# Side-chain swaps in a minibinder against a Capnocytophaga RelE/ParE protein

The starting design is a helical minibinder of 90 residues that lays its second and third helices against a RelE/ParE family plasmid stabilization system protein from Capnocytophaga.

Target sequence: MDLPYKISNTVRAESELESAINYYQEVANDRVAENFINEFVKILDFIKHFPFQRIYKDNLRGVPMKKYPYIVFYVVDDIEREIIIKGIFNTYQDTSKYPE

Starting design: MEELKKGFEKILEEVKGMTPEEKKEFLKEVLEALKVYLEGHSKVMRAYKEAVRASGGHHHKSGLARPLARVLQVFHVIFIYLMRIKTALL

Backbone model:
């Protein structure tokens, strides 16, 4: 029986998440920012259950958010049963800025 | 500030011992706390921005900008830990 995957966030991912939330609070309202958090939580839950989503580069996998122009980027360490969230990437940025 | 971080670190340790059902229930509490966080953060940020504007105009020599910046530092720590706890509950 396989152990469930554990999820962690890098410092970059935490910073990008906070920046996105602050942005939506400023340019929209608290409800829009809350909806961003809720969709992010749903994506993490989805990744936990289906960790082997599309590879964007090398071993970097991503799940695009449905309602926001962001991709949740992550890597899977299958040996350690760990999912590491590498970034919350704004899709208006150049792909050269994908997390490493 | 250190007492706040210690409180959150204790919660992170307690999460390790939770059942899946307990995690589901606690996640609801954390998400509600994030909602309250957003309401408070937006109000403090607005007050801070106004205080910074007023300081540039020399209206309040001691100004509220510095104390409000300190409050925003507390909000940052709360956000980081709430998100770490949320992630640990998934």
């Amino acid at each position: 029986m396989d152990l469930p995957y554990k999820i962690s966030n890098t410092v970059r991912a935490e910073s990008e998440l906070e920046s996105a939330i602050n942005y939506y609070q400023e340019v929209a309202n608290d409800r829009v920012a809350e909806n961003f958090i809720n969709e992010f939580v749903k994506i993490l839950d989805f990744i936990k259950h289906f960790p082997f989503q599309r590879i964007y580069k090398d071993n970097l996998r991503g799940v695009p958010m449905k309602k926001y122009p962001y991709i949740v980027f992550y890597v899977v360490d299958d040996i350690e049963r760990e999912i590491i969230i590498k970034g919350i990437f704004n899709t208006y940025q150049d792909t050269s800025k994908y997390p490493e | 500030m250190e007492e706040l971080k210690k409180g959150f670190e204790k919660i992170l340790e307690e999460v390790k011992g939770m059942t899946p059902e307990e995690k589901k229930e606690f996640l609801k509490e954390v998400l509600e706390a994030l909602k309250v966080y957003l309401e408070g953060h937006s109000k403090v940020m607005r007050a801070y921005k106004e205080a910074v504007r007023a300081s540039g105009g020399h209206h309040h020599k001691s100004g509220l900008a510095r104390p409000l910046a300190r409050v925003l530092q507390v909000f940052h720590v709360i956000f980081i830990y709430l998100m770490r706890i949320k992630t640990a509950l998934l």

The binder's second helix meets the target around Gln25, Glu34 and Ile37. Its third helix covers a hydrophobic patch of target Leu17, Ile21 and Phe40, bordered by the acidic Glu14 and Glu18, and its C-terminus reaches target Leu44 and Lys48. All structures and binding effects described here are computed, and none is measured. Each step makes a swap in the best design so far and is judged against it.

## M83I

Binder Met83, in the third helix, rests on target Leu17 and Phe40. With isoleucine in its place, predicted affinity is about the same, and methionine stays. Ile83 keeps the Leu17 contact but loses Phe40, suggesting that a shorter hydrophobic side chain is enough here.

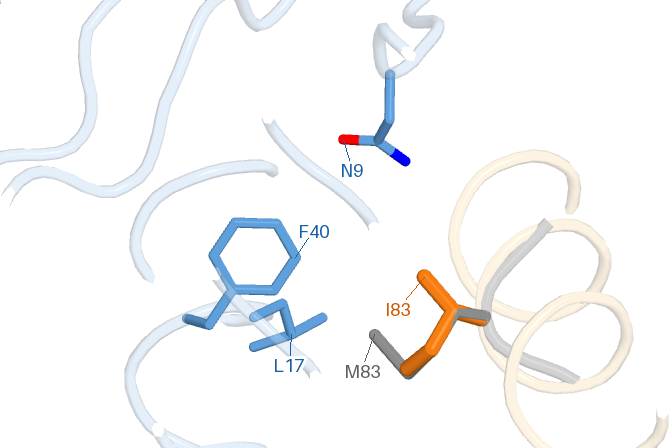
M83I beside target Asn9, Leu17 and Phe40, with the old side chain gray, the new one orange and target residues blue. In every panel, a dashed line is a polar contact in that particular model; a bond that most other predictions lack is treated as absent in the text.

## H41Y

This step puts tyrosine in place of binder His41, which hydrogen-bonds from the second helix to target Gln25. Predicted affinity decreases sharply, and the swap is dropped. The variant cannot be placed reliably on the target; perhaps the longer, rigid ring cannot bring its polar group to Gln25 without crowding.

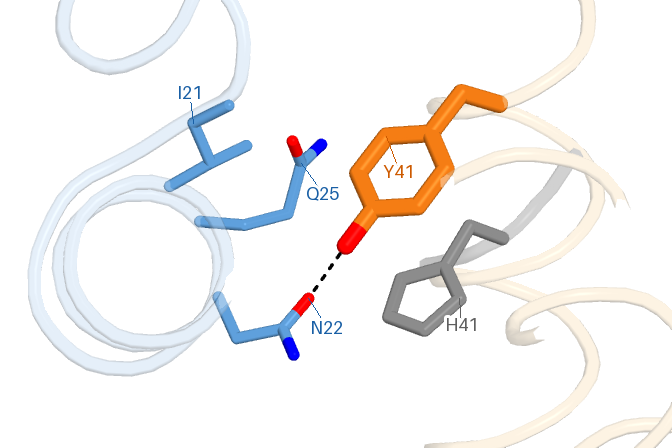
H41Y with target Ile21, Asn22 and Gln25.

## T87K

Binder Thr87, which touches target Ile7 and hydrogen-bonds to Asn9 on the same strand, becomes lysine. The result is a far poorer predicted binder, so threonine remains. No dependable pose emerges, but a long, charged chain probably cannot reproduce threonine's close pairing of a methyl group and a hydroxyl.

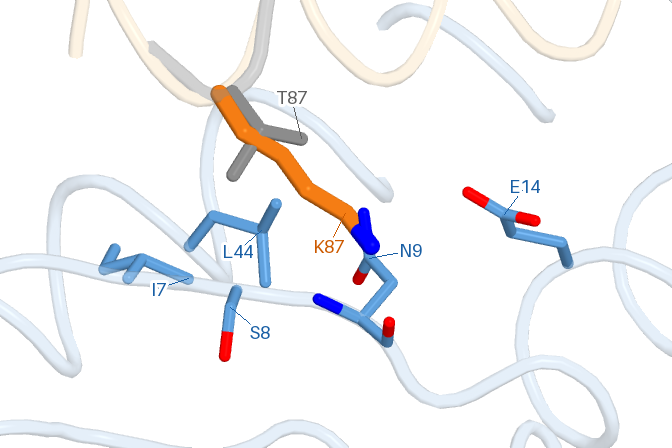
T87K laid onto the earlier design's pose, with target Ile7, Ser8, Asn9, Glu14 and Leu44.

## I80R

Arginine replaces binder Ile80, a third-helix residue lying against target Glu14. Predicted affinity is much lower, and isoleucine is retained. The binding geometry becomes uncertain. Although arginine could in principle pair with the glutamate, binder Arg84 already does so, and another large cation may crowd that pair.

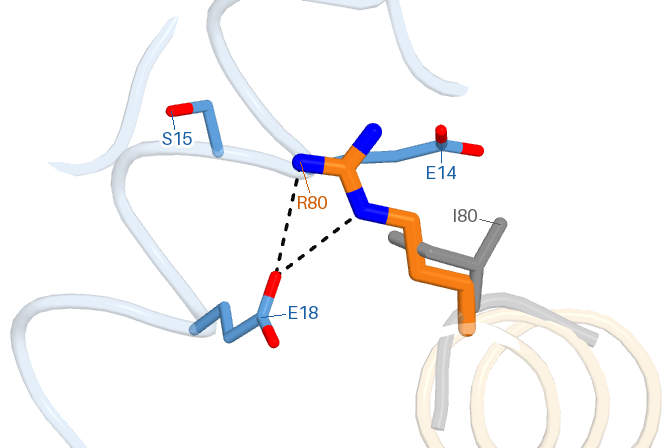
I80R near target Glu14, Ser15 and Glu18.

## L34F

Binder Leu34, in the second helix, only grazes target Ile37 and is swapped for phenylalanine. Predicted affinity increases, and this variant becomes the best design so far. Phe34 now sits against Ile37, so the larger ring probably fills space that leucine leaves open and buries more hydrophobic surface.

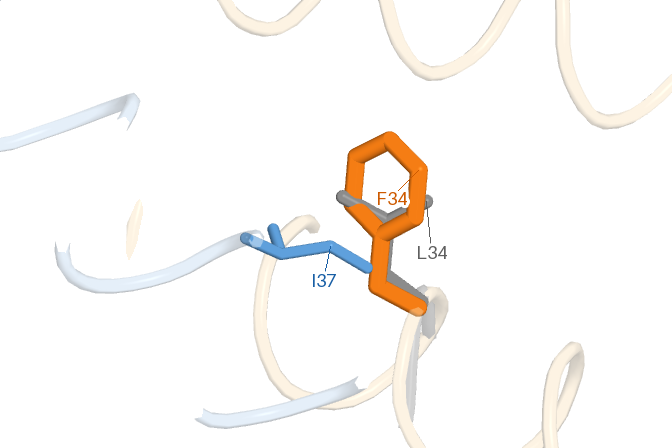
L34F and target Ile37.

## F79Y

In the design carrying Phe34, tyrosine replaces binder Phe79, which nestles among target Leu17, Glu18 and Ile21. Predicted affinity decreases steeply, and phenylalanine stays. The variant has no trustworthy pose. Since the only addition is a hydroxyl, the site may lack either room for it or a partner to compensate for burying it.

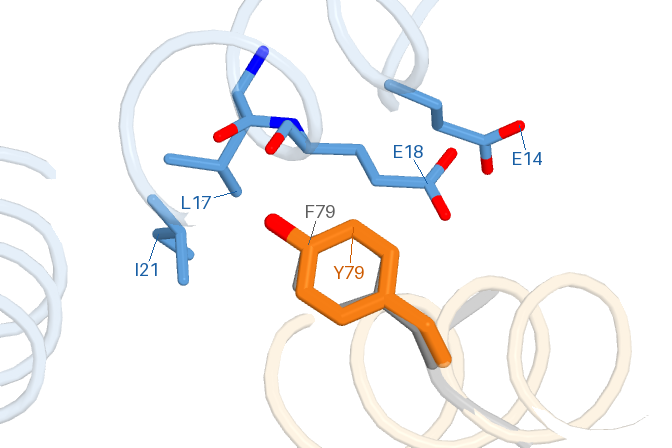
F79Y laid onto the earlier design's pose, with target Glu14, Leu17, Glu18 and Ile21.

## L38K

Binder Leu38 contacts target Gln25, Ala33, Glu34 and Ile37, and also has a backbone hydrogen bond to Gln25. Lysine here gives a much poorer predicted binder and is set aside. The binder adopts a different pose, in which Lys38 forms a salt bridge with target Glu18. The likely reason is that the original, partly hydrophobic site accommodates a charge badly.

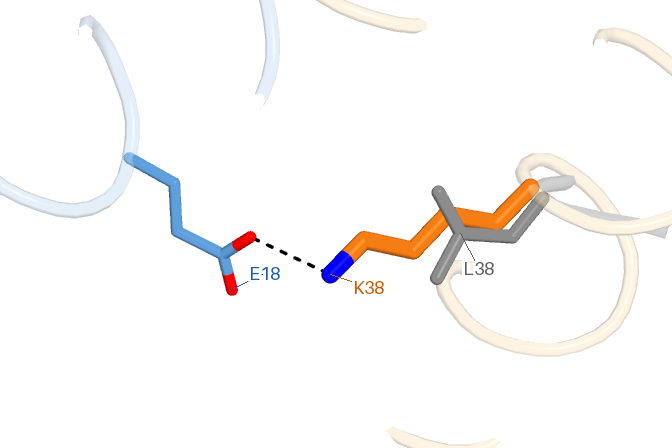
L38K with target Glu18, the old binder laid onto the variant's pose.

## R84Y

Tyrosine takes the place of binder Arg84, which lies along target Glu14 and forms a salt bridge with it. Predicted affinity is far lower, so arginine is kept. The new contacts cannot be assigned with confidence, but a neutral ring cannot make the salt bridge, and that loss plausibly matters.

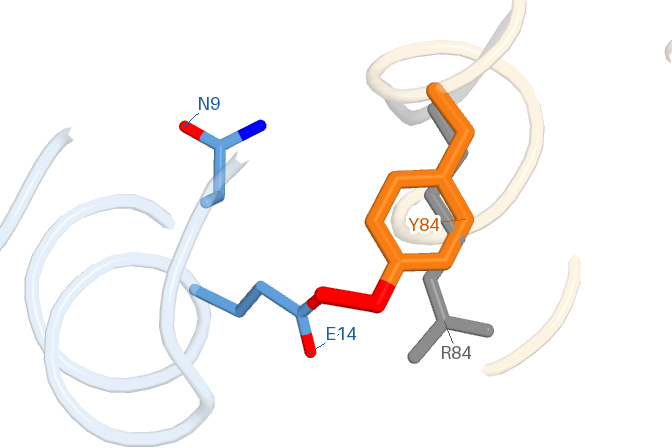
R84Y beside target Asn9 and Glu14.

## L38Y

This swap puts tyrosine at binder Leu38, amid target Gln25, Ala33, Glu34 and Ile37. A large decrease in predicted affinity follows, and leucine remains. No reliable arrangement is found. Tyrosine is uncharged, so its bulk or its hydroxyl may be what disturbs a site suited to a compact aliphatic group.

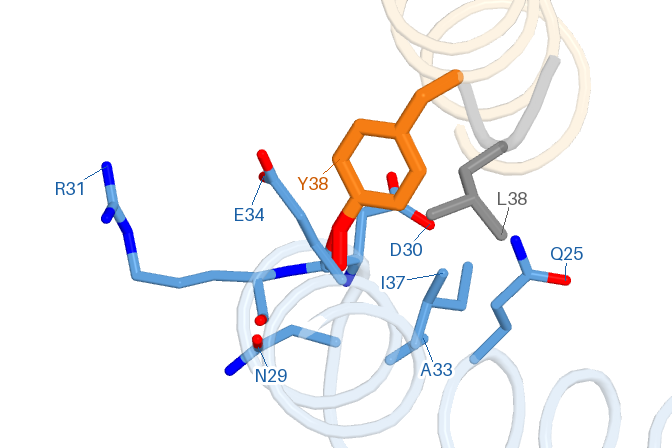
L38Y among target residues including Gln25, Ala33, Glu34 and Ile37.

## Y37Q

Binder Tyr37, in the second helix, makes only glancing contact with target Glu18 and is changed to glutamine. The variant is a far poorer predicted binder and is not carried forward. Its placement is uncertain, and so slight an original contact does not explain so large an effect.

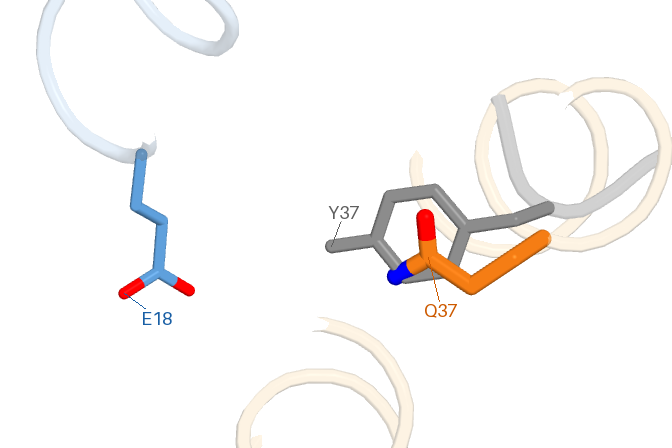
Y37Q and target Glu18.

## F79D

Aspartate replaces the ring of binder Phe79, which covers target Leu17, Glu18 and Ile21. Predicted affinity is much lower, and the swap is discarded. There is no convincing pose. Aspartate probably costs the hydrophobic packing while also bringing a negative charge close to target Glu14 and Glu18.

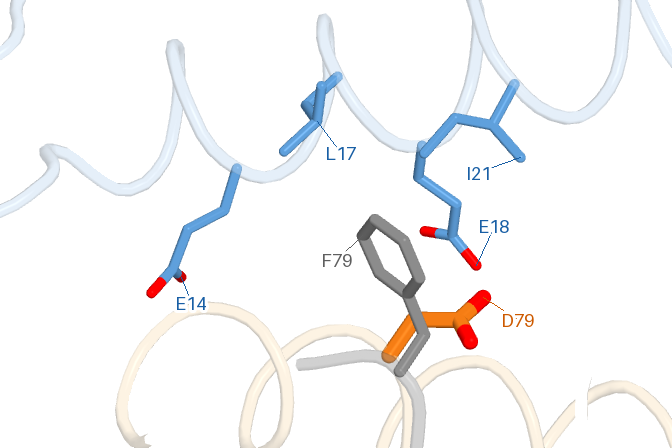
F79D laid onto the earlier design's pose, with target Glu14, Leu17, Glu18 and Ile21.

## K49Y

Binder Lys49, the second helix's salt-bridge partner for target Glu26, becomes tyrosine. Predicted affinity decreases greatly, so lysine stays. Tyr49 makes no persistent contact with the target, which suggests that the charge pair helps to secure this end of the interface.

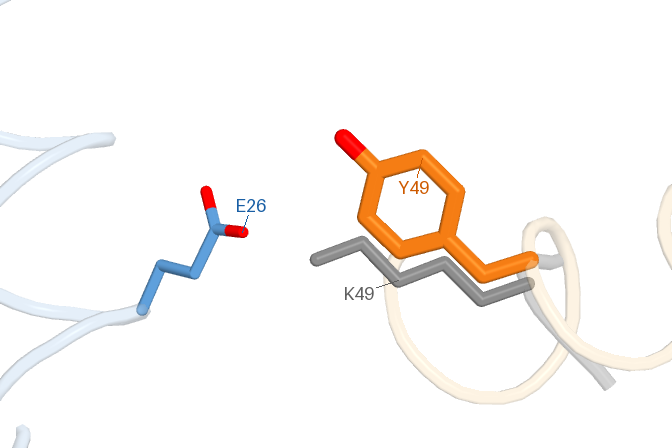
K49Y and target Glu26.

## F79H

This step tries histidine at binder Phe79, against target Leu17, Glu18 and Ile21. It yields a much poorer predicted binder, and phenylalanine is retained. The pose is again unresolved. Tyrosine, aspartate and histidine differ in size but all add polarity, so the site appears to favor a fully nonpolar side chain, and aromaticity alone seems insufficient.

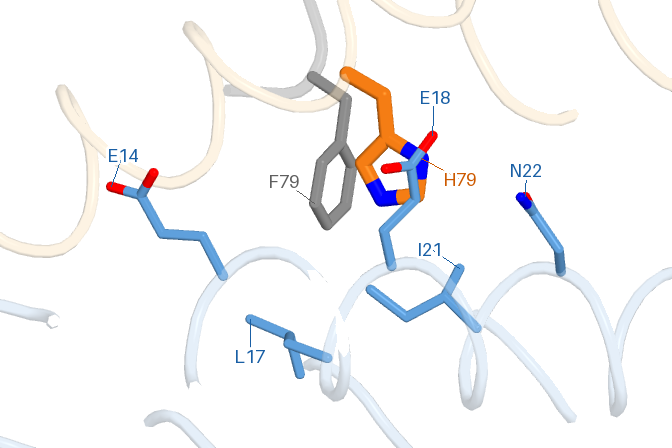
F79H with target Glu14, Leu17, Glu18, Ile21 and Asn22.

## Y37G

A swap to glycine removes the side chain of binder Tyr37, which just brushes target Glu18. Predicted affinity is far lower, and tyrosine remains. The variant cannot be positioned with confidence, and the contacts again offer no explanation. One possibility that fits both glutamine and glycine is that the ring supports the binder's own helical packing.

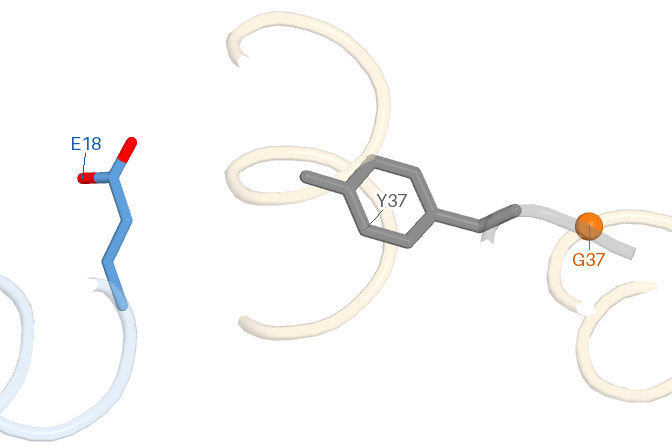
Y37G and target Glu18.

## H41K

Lysine replaces binder His41, a hydrogen-bond partner of target Gln25. Predicted affinity is essentially unchanged, and the best design so far keeps histidine. Lys41 hydrogen-bonds to target Asn22 and Gln25, and binder Ser42 gains a bond to Gln25. A flexible donor seems to fit where tyrosine does not, though the added bonds may do little more than replace bonds to water.

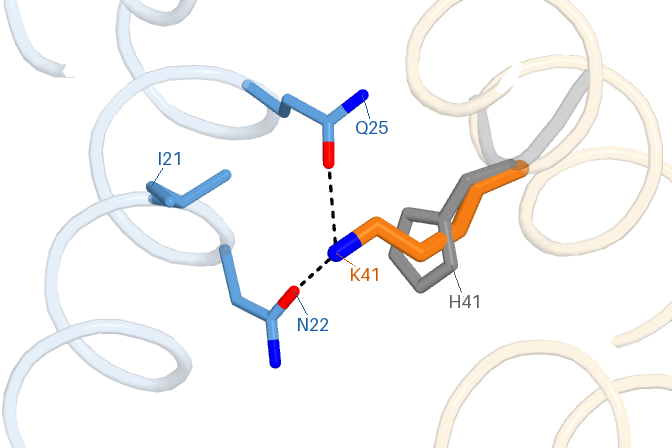
H41K with target Ile21, Asn22 and Gln25.

## L38E

Binder Leu38, seated against target Gln25, Ala33, Glu34 and Ile37, is changed to glutamate. Predicted affinity decreases sharply, and the swap is dropped. No pose is well supported. Repulsion from target Asp30 and Glu34 may contribute, but the results with lysine and tyrosine point to a broader preference for leucine's size and nonpolar character.

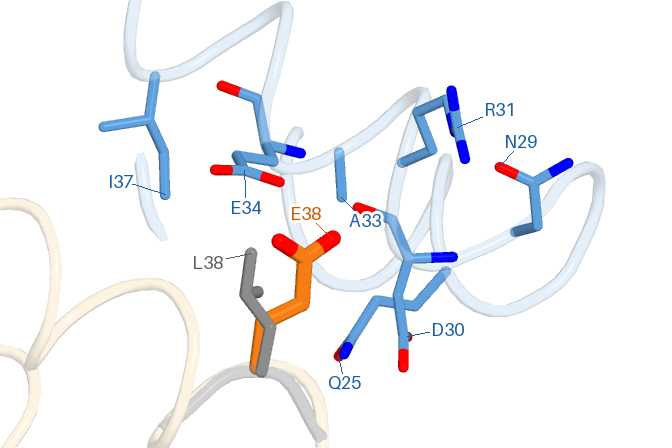
L38E laid onto the earlier design's pose, with target residues including Gln25, Asp30, Ala33, Glu34 and Ile37.

## L90V

Valine replaces the binder's C-terminal Leu90, a loop residue that touches target Leu44 and makes a backbone hydrogen bond to Lys48. Predicted affinity is higher, and L90V joins L34F in the best design so far.

Val90 keeps both interactions and adds contact with target Asp45. Elsewhere, binder Met83 and Lys86 now reach target Ile37, and binder Thr87 reaches target Leu44. In exchange, binder Leu38 no longer packs against target Gln25, and Met83 leaves target Leu17. The shorter, branched side chain may let the third helix settle differently, spreading the benefit over several positions.

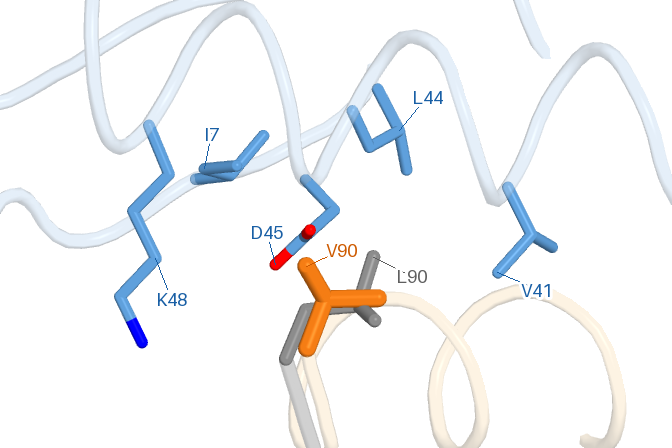
L90V with target Ile7, Val41, Leu44, Asp45 and Lys48.

## M83I alongside L34F and L90V

Binder Met83, now resting on target Ile37 and Phe40, is again swapped for isoleucine. Predicted affinity hardly changes, so methionine stays. Ile83 contacts target Leu17 instead, as it does when introduced into the starting design. This hydrophobic patch seems broad enough to accept either side chain.

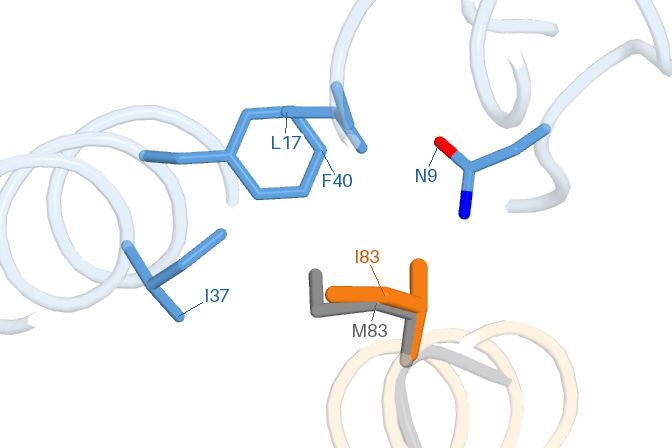
M83I with target Asn9, Leu17, Ile37 and Phe40.

## The design with L34F and L90V

The best design overall differs from the start by L34F and L90V. It is a far better predicted binder than the starting design, and its interface is modelled with confidence.

Final design: MEELKKGFEKILEEVKGMTPEEKKEFLKEVLEAFKVYLEGHSKVMRAYKEAVRASGGHHHKSGLARPLARVLQVFHVIFIYLMRIKTALV

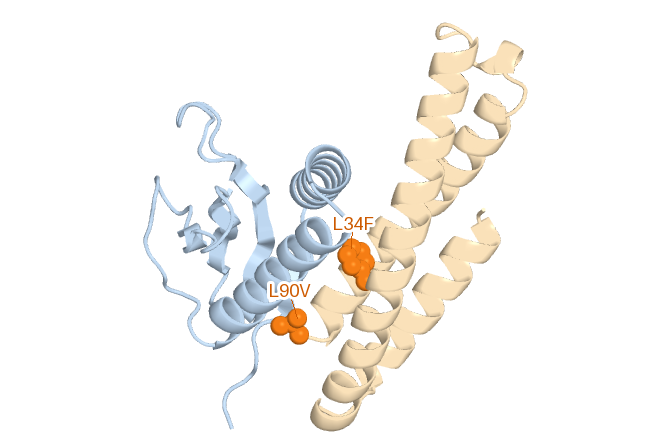
The whole final complex, with the target pale blue, the binder pale orange and the side chains of binder Phe34 and Val90 as orange spheres.

## What this target wants from a binder

The predictions favor a closely fitted hydrophobic center: binder Phe79 against target Leu17 and Ile21, binder Leu38 against target Ala33 and Glu34, and binder Phe34 reaching target Ile37. Binder position 83 accepts methionine or isoleucine, while valine is preferred to leucine at position 90, beside target Leu44 and Asp45.

Around that center, they favor positive charges at binder positions 49 and 84, paired with target Glu26 and Glu14, and a small hydrogen-bonding residue, Thr87, facing target Asn9. Either histidine or lysine at binder position 41 serves as a partner for target Gln25.

The predictions argue against added polarity at binder position 79, charge or a bulky ring at 38, and tyrosine at 41, 49 or 84. They also favor keeping binder Tyr37 despite its slight contact. Although this face of the target is acidic, positive charge is not favored everywhere: at binder positions 38, 80 and 87, compact uncharged side chains give much higher predicted affinity than the lysine or arginine tried there.